Engineer: The target is an AsnC family transcriptional regulator from an unclassified Sphingomonas. Its sequence is: MDATDLKILIALEANGRQSFTNLAEAMGMSKTPCWTRVQTLEQSGAISGYSANIDGRAVGLGVVAILQVVINPLQRTEFEEAVRANDAILECYTTAGDADYILKVVCRDVDDVDDVLRHNISPMPGLSKSSTTICLKSVKSRGSVAVAARRLWQKA

The starting design is an 87-residue minibinder: DDDLDLDEDGDYYVRYFTIDYDRDSGEYEIRLRLVEDYDDDDEDEEDRRRERRLVRQMIDYPRRGARRFPIRARRDDDGELVLRFRR

Computed backbone of the complex, before any changes:
């Protein structure tokens, strides 16, 4: 990983559908070295995949809720399997704090938060307690990991 | 009680809204604290309308649950409403 690779990651994160011709031109390099760098980034896992960014509001999911969850540690494996199978949960992290997990959940509206909590979340195996916070305004929905890493690859 | 003691025409900002669940008790606890809305001159009108709609839904959410169970409500010195009910 070098500064040129990071510039490639920034460009692909901004537009993953661009041609190698356009990418190489933007990087100031010929197509073959550009293609080789991208292939290496894919093989290493630095590029984990390509996907569309979908606005939840456009698909009827207008509310985001953040859950802090405490589990029975003896049921950790079952809980995590249930998380992976639960389509309402977009993200799940283990945390070092009062909560064991933080979940990002999407819902239609606040009434749907109630349905999801009662029917999809609270019955999950191992779940002992949960605390739900509803997000109001989406001030920033998607940052760039590659841009955030730029300060680490700059010469100071 | 089905109605919150709020000025229906007031603009509110939600300071707190949490739903806490405990499996052992089966109990949900809602903590809601509202303050008078602080208008932001640069804020998008659509964003303000969406936020007010969400605030209304948050206020109405415990009333829908409480229709089947007694609800206990109190205000603290900071204006926080604390509502407790069971499913």
């Amino acid at each position: 990983m070098d500064a040129t690779d990071l510039k490639i990651l920034i460009a692909l994160e901004a537009n993953g559908r661009q041609s190698f011709t356009n990418l190489a031109e933007a990087m100031g390099m010929s197509k073959t070295p550009c293609w080789t760098r991208v292939q290496t980034l894919e093989q290493s896992g630095a590029i984990s995949g390509y996907s569309a960014n979908i606005d939840g509001r456009a698909v009827g999911l207008g509310v985001v809720a953040i859950l802090q969850v405490v589990i029975n540690p003896l049921q950790r494996t079952e809980f995590e399997e249930a998380v992976r199978a639960n389509d309402a949960i977009l993200e799940c992290y283990t945390t070092a704090g009062d909560a064991d997990y933080i979940l990002k959940v999407v819902c239609r509206d606040v009434d749907d938060v109630d349905d999801v909590l009662r029917h999809n979340i609270s019955p999950m195996p191992g779940l002992s307690k949960s605390s739900t916070t509803i997000c109001l305004k989406s001030v920033k929905s998607r940052g760039s990991v590659a841009v955030a890493a730029r300060r680490l690859w700059q010469k100071a | 009680d089905d109605d919150l003691d709020l000025d229906e025409d007031g603009d509110y900002y939600v300071r707190y809204f949490t739903i806490d669940y405990d499996r052992d008790s089966g109990e949900y606890e809602i903590r809601l604290r509202l303050v008078e809305d602080y208008d932001d001159d640069d804020e998008d009108e659509e964003d303000r309308r969406r936020e007010r709609r969400l605030v209304r839904q948050m206020i109405d959410y415990p009333r829908r649950g409480a229709r089947r169970f007694p609800i206990r409500a109190r205000r603290d010195d900071d204006g926080e409403l604390v509502l407790r009910f069971r499913r």

Where does it sit?

Analyst: Its first strand pairs with the target strand running from Ser128 to Ile134. Its helix covers target Val110, Ile134 and Leu136, and its second strand reaches Arg118 and Ser122. All structures here are models, and the effects on binding are predicted from them, not measured.

Engineer: The first round is M58Y, in the binder's helix. What happens?

Analyst: Met58 rests against target Ile134 and Leu136. With tyrosine, predicted binding is weaker, so the parent sequence, the best design so far, stays. No reliable pose emerges; a rigid ring may not fit where flexible methionine does.

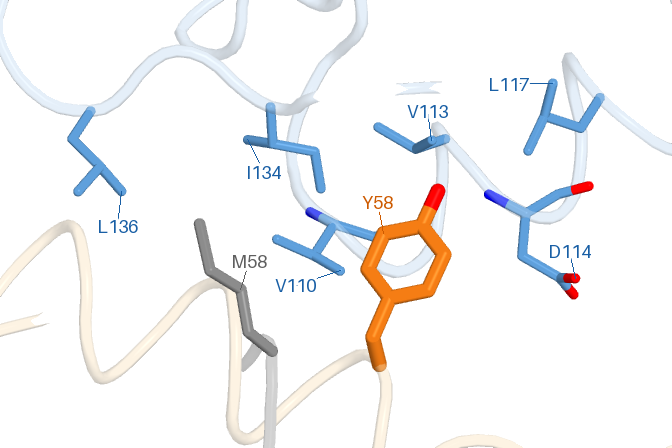
M58Y is overlaid on the parent's pose near target Ile134 and Leu136, with the old side chain gray, the new one orange and target residues blue. Dashes in these pictures mark polar contacts in a single prediction; the text follows the consensus of the predictions, so the two can differ.

Engineer: And R50K, in the same helix?

Analyst: Binder Arg50 lies near target Arg57, another positive charge. Predicted binding is essentially unchanged. Lysine keeps that unfavorable pairing, though binder Asp47 gains a salt bridge to target Lys137. Neutral changes are not carried forward.

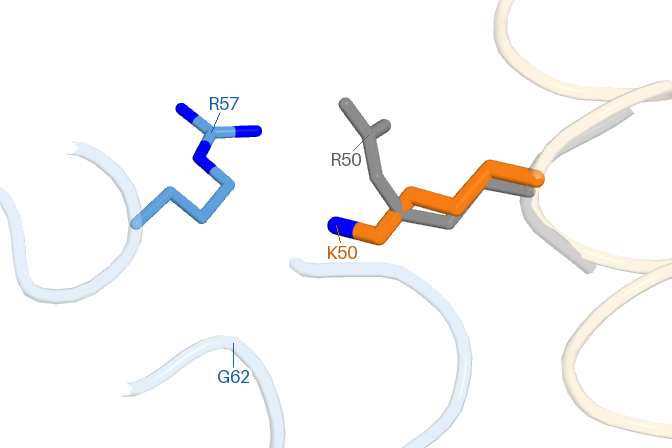
R50K is shown with target Arg57 and Gly62.

Engineer: What about Y21P, in the first strand?

Analyst: Tyr21 touches target Ser122 and Leu127 and shares a backbone hydrogen bond with Ser130. Proline is expected to hurt. The binder's placement becomes uncertain, probably because proline lacks a backbone NH and disrupts strand pairing.

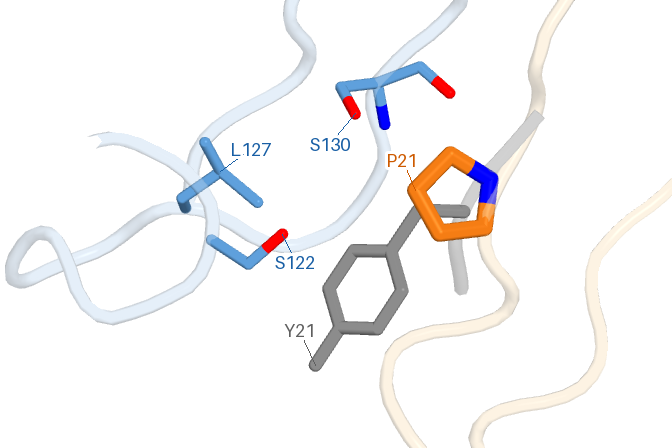
Y21P is overlaid on the parent's pose beside target Ser122, Leu127 and Ser130.

Engineer: How does Y21L compare?

Analyst: It replaces the same ring against target Ser122 and Leu127, and predicted binding holds steady. Leucine keeps the backbone bond but loses that packing. Binder Tyr28 loses its hydrogen bond to target Ser122, while contacts appear elsewhere. The backbone seems to matter more here than the ring.

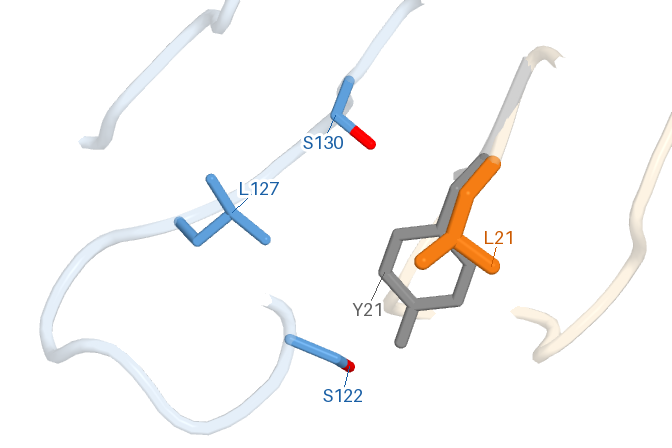
Y21L is shown with target Ser122, Leu127 and Ser130.

Engineer: And next door, D20Y?

Analyst: Asp20 hydrogen-bonds to target Ser131. The change is expected to make little difference. Tyrosine leans on that serine instead, perhaps an even trade, and binder Arg87 gains a salt bridge to target Asp114.

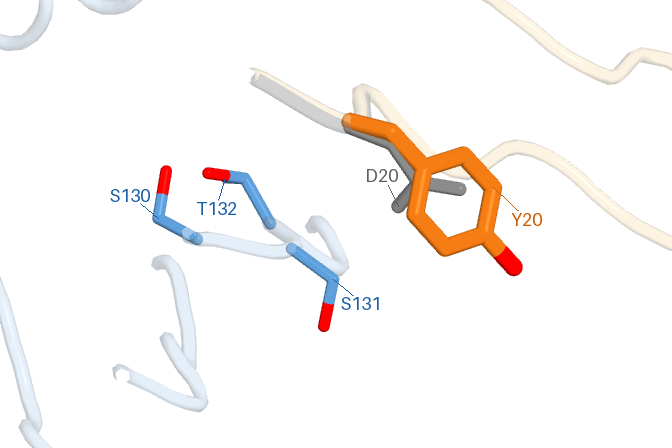
D20Y appears alongside target Ser130, Ser131 and Thr132.

Engineer: Back in the helix, what does Q57M do?

Analyst: Binder Gln57 touches target Val110 and hydrogen-bonds to its backbone. The variant is expected to be a weaker binder. It has no dependable pose; a greasier side chain may be ill suited to this partly polar spot.

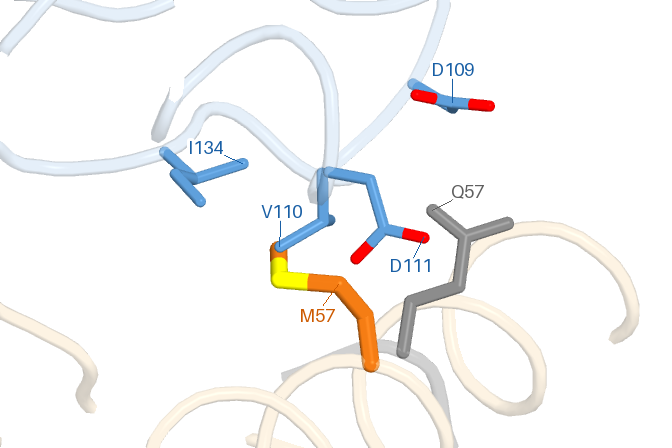
Q57M is overlaid on the parent's pose near target Asp109, Val110 and Asp111.

Engineer: What about Y28W, in the second strand?

Analyst: Tyr28 lies against target Arg118 and hydrogen-bonds to Ser122. Predicted binding is stronger with tryptophan, which enters the parent sequence. It covers target Leu117, Arg118 and Ser122, so broader packing likely outweighs the lost hydrogen bond. Binder Asp20 and Leu54 also gain packing against target Ser131 and Ile134, respectively.

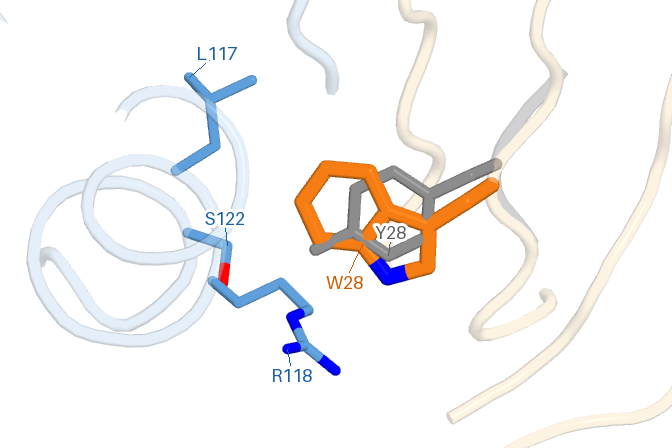
Y28W is shown with target Leu117, Arg118 and Ser122.

Engineer: And F17L, in the first strand?

Analyst: Phe17 sits against target Ile134. Leucine is expected to hurt badly. The binder cannot be placed with confidence, and I suspect leucine fails to fill the space the ring occupies.

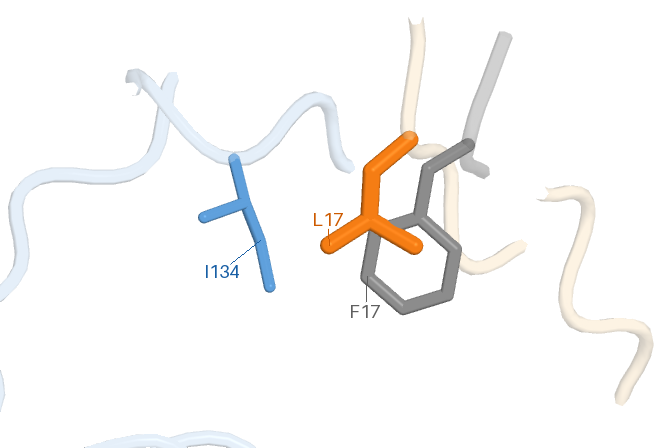
F17L is shown beside target Ile134.

Engineer: Further along that strand, D22N?

Analyst: Asp22 contacts target Lys129. Predicted binding stays about level. Asparagine keeps the contact, suggesting the negative charge is dispensable, and binder Asp47 pairs with target Lys137.

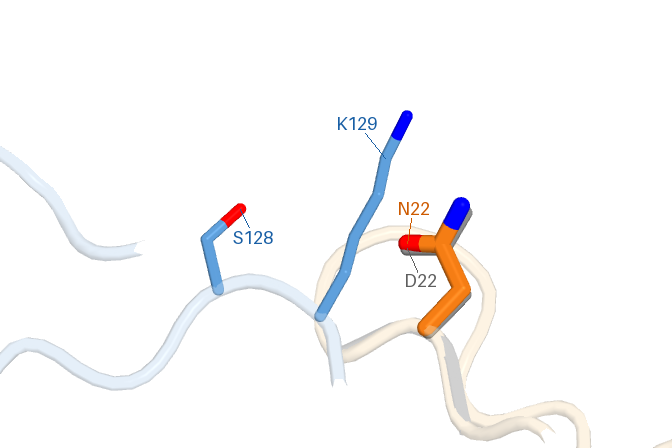
D22N appears with target Ser128 and Lys129.

Engineer: What does F17V do?

Analyst: It also removes the ring from target Ile134, and predicted binding is weaker. There is no trustworthy pose. Valine generally suits strands, but like leucine it may be too small here.

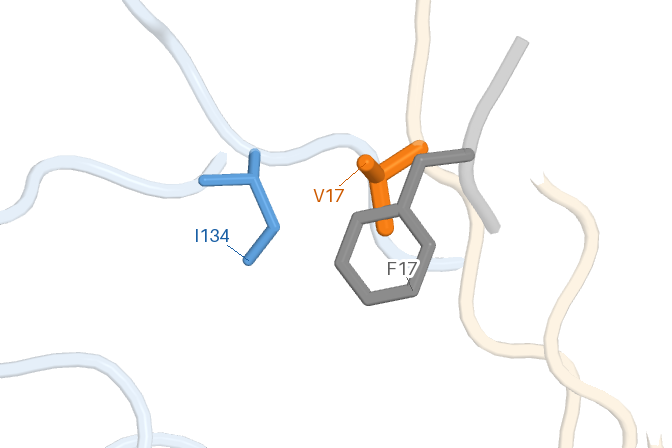
F17V is shown beside target Ile134.

Engineer: How about L54F, in the helix?

Analyst: In the current parent sequence, Leu54 meets target Ile134 and Leu136. Phenylalanine is expected to hurt. The pose is unresolved, but the ring could crowd a patch that leucine already fills.

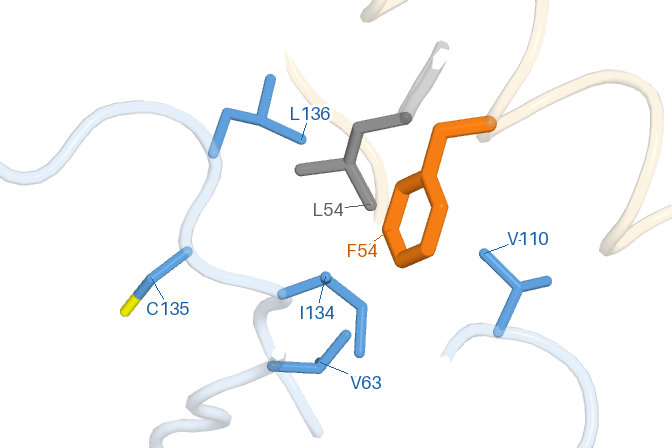
L54F is shown among target Val63, Val110, Ile134, Cys135 and Leu136.

Engineer: And R15A, in the first strand?

Analyst: Arg15 makes no consistent contact with the target. The alanine variant is expected to be a stronger binder and becomes the parent sequence, retaining Trp28. Alanine makes no lasting contact either, so the contacts do not explain the gain.

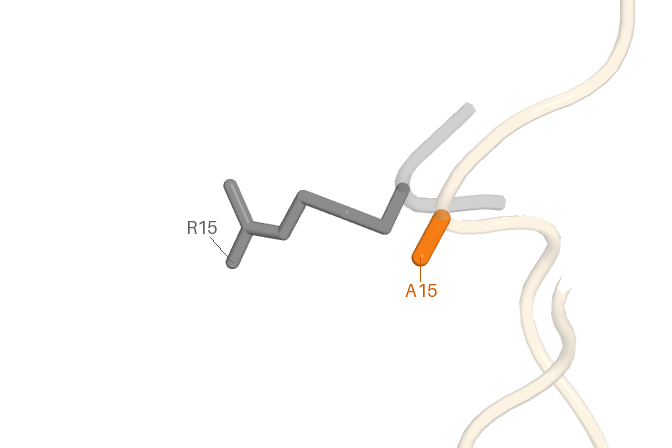
R15A is shown with no target residue close enough to draw.

Engineer: What does F17L do on this new parent sequence?

Analyst: The ring being replaced is again the one against target Ile134. Predicted binding is once more far weaker, with no settled pose. The apparent need for phenylalanine persists with Ala15 in the binder.

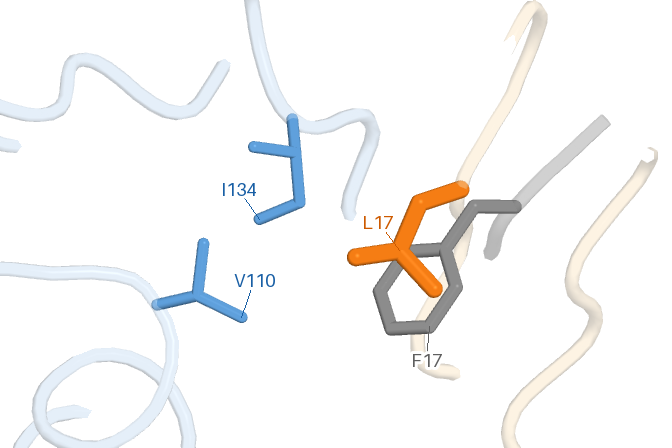
F17L appears with target Val110 and Ile134.

Engineer: What about D47Y, in the helix?

Analyst: Asp47 only grazes target Lys137. The change is expected to hurt. Tyrosine finds no stable partner, and binder Met58 loses its contact with target Leu136. Removing a charge near the lysine, or shifting the helix's packing, might be responsible.

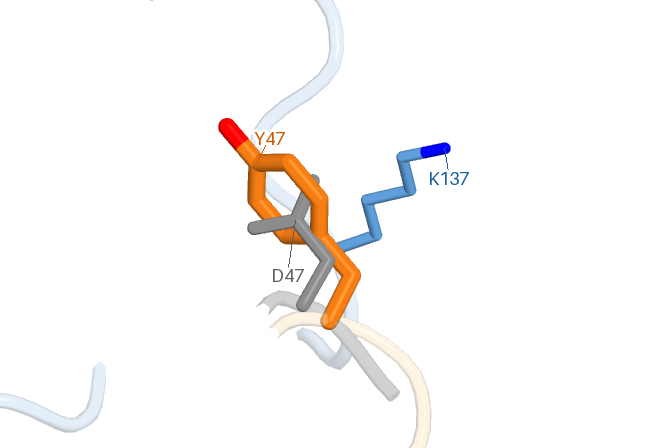
D47Y is shown with target Lys137.

Engineer: Further along the helix, G65I?

Analyst: Gly65 has no regular contact with the target. Isoleucine is expected to help, and it joins the parent sequence. It just brushes target Asp114, which explains little. Replacing a flexible glycine may steady the helix.

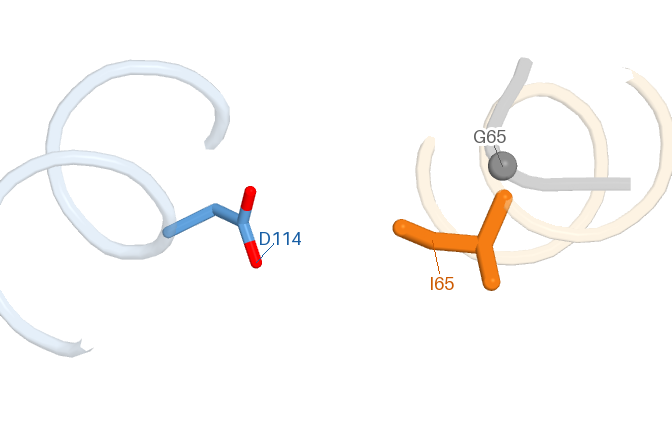
G65I is shown with target Asp114.

Engineer: How does Q57S fare?

Analyst: Binder Gln57 still touches target Val110 and bonds to its backbone. With serine, predicted binding is much the same, so glutamine stays. Serine keeps the packing without the hydrogen bond, which suggests that bond is not essential.

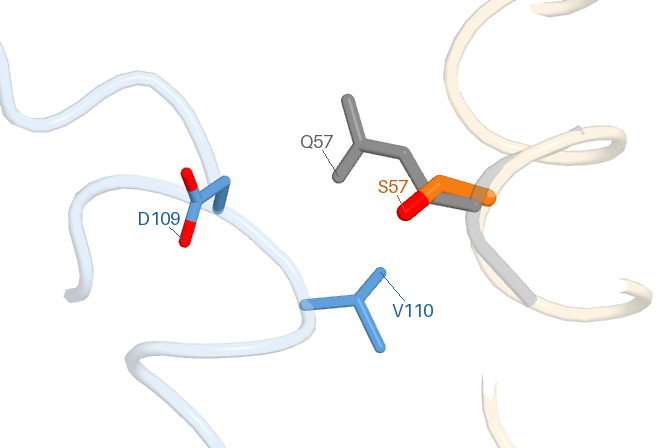
Q57S appears beside target Asp109 and Val110.

Engineer: And E8D, in a binder loop?

Analyst: Glu8 has no persistent partner on the target. No real effect on binding is predicted. Aspartate has no partner either, and keeping the charge away from the interface probably disturbs little.

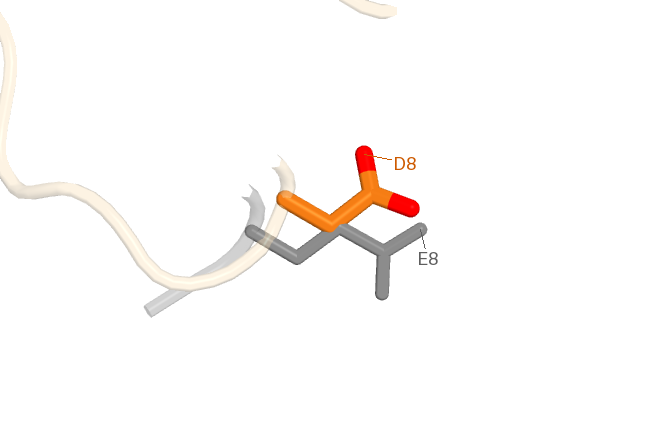
E8D is shown with no target residue within drawing range.

Engineer: What about Q57Y?

Analyst: It replaces the glutamine that contacts target Val110 and its backbone. This variant is expected to be a weaker binder. Tyrosine reaches target Val110 and Ile134, binder Leu54 also meets Val110, and binder Asp47 forms a salt bridge with target Arg57. However, binder Tyr61 loses its hold on Val110, so the added bulk may displace a useful neighbor.

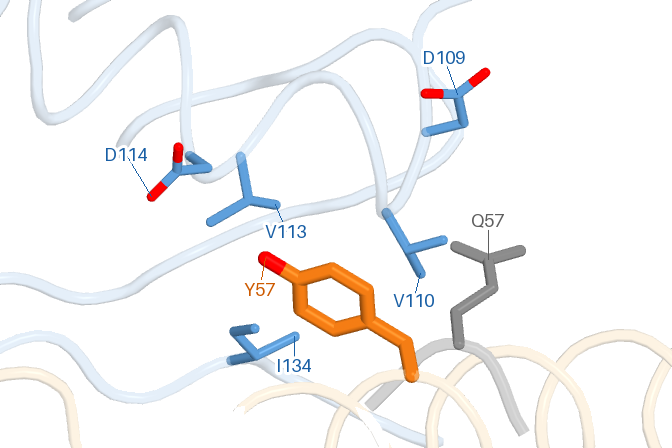
Q57Y is shown among target Asp109, Val110, Val113, Asp114 and Ile134.

Engineer: Which design comes out best overall?

Analyst: The one carrying Y28W, R15A and G65I. Its predicted binding is far stronger than the starting design's, and its interface is modelled with confidence. Its sequence is: DDDLDLDEDGDYYVAYFTIDYDRDSGEWEIRLRLVEDYDDDDEDEEDRRRERRLVRQMIDYPRRIARRFPIRARRDDDGELVLRFRR

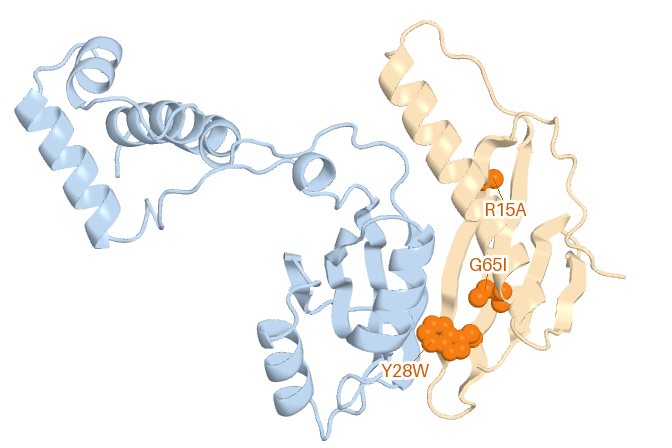
The final complex shows the target in pale blue and the binder in pale orange, with binder Ala15, Trp28 and Ile65 as orange spheres.

Engineer: So what does this target want from a binder?

Analyst: The predictions favor a paired strand flanked by hydrophobic packing. Binder Ile19, Tyr21 and Arg23 make backbone hydrogen bonds with target Thr132, Ser130 and Ser128. Side chains along that stretch have some freedom, since Tyr20, Leu21 and Asn22 are each tolerated.

The patch at target Ile134 and Leu136 looks more selective, favoring the binder's aromatic Phe17 alongside aliphatic Leu54 and flexible Met58. Target Leu117, Arg118 and Ser122 favor the broad ring of binder Trp28. Beside target Val110, binder position 57 does best with polar glutamine or serine. Binder Tyr61, Arg64 and Arg87 engage the target's acidic Asp111 and Asp114, though no round tests them. Outside the main contacts, the predictions prefer binder Ala15 and Ile65, for uncertain reasons.

In the binder, they argue against proline at 21, smaller aliphatic residues at 17, methionine at 57, and the aromatic replacements tried at helix positions 47, 54, 57 and 58.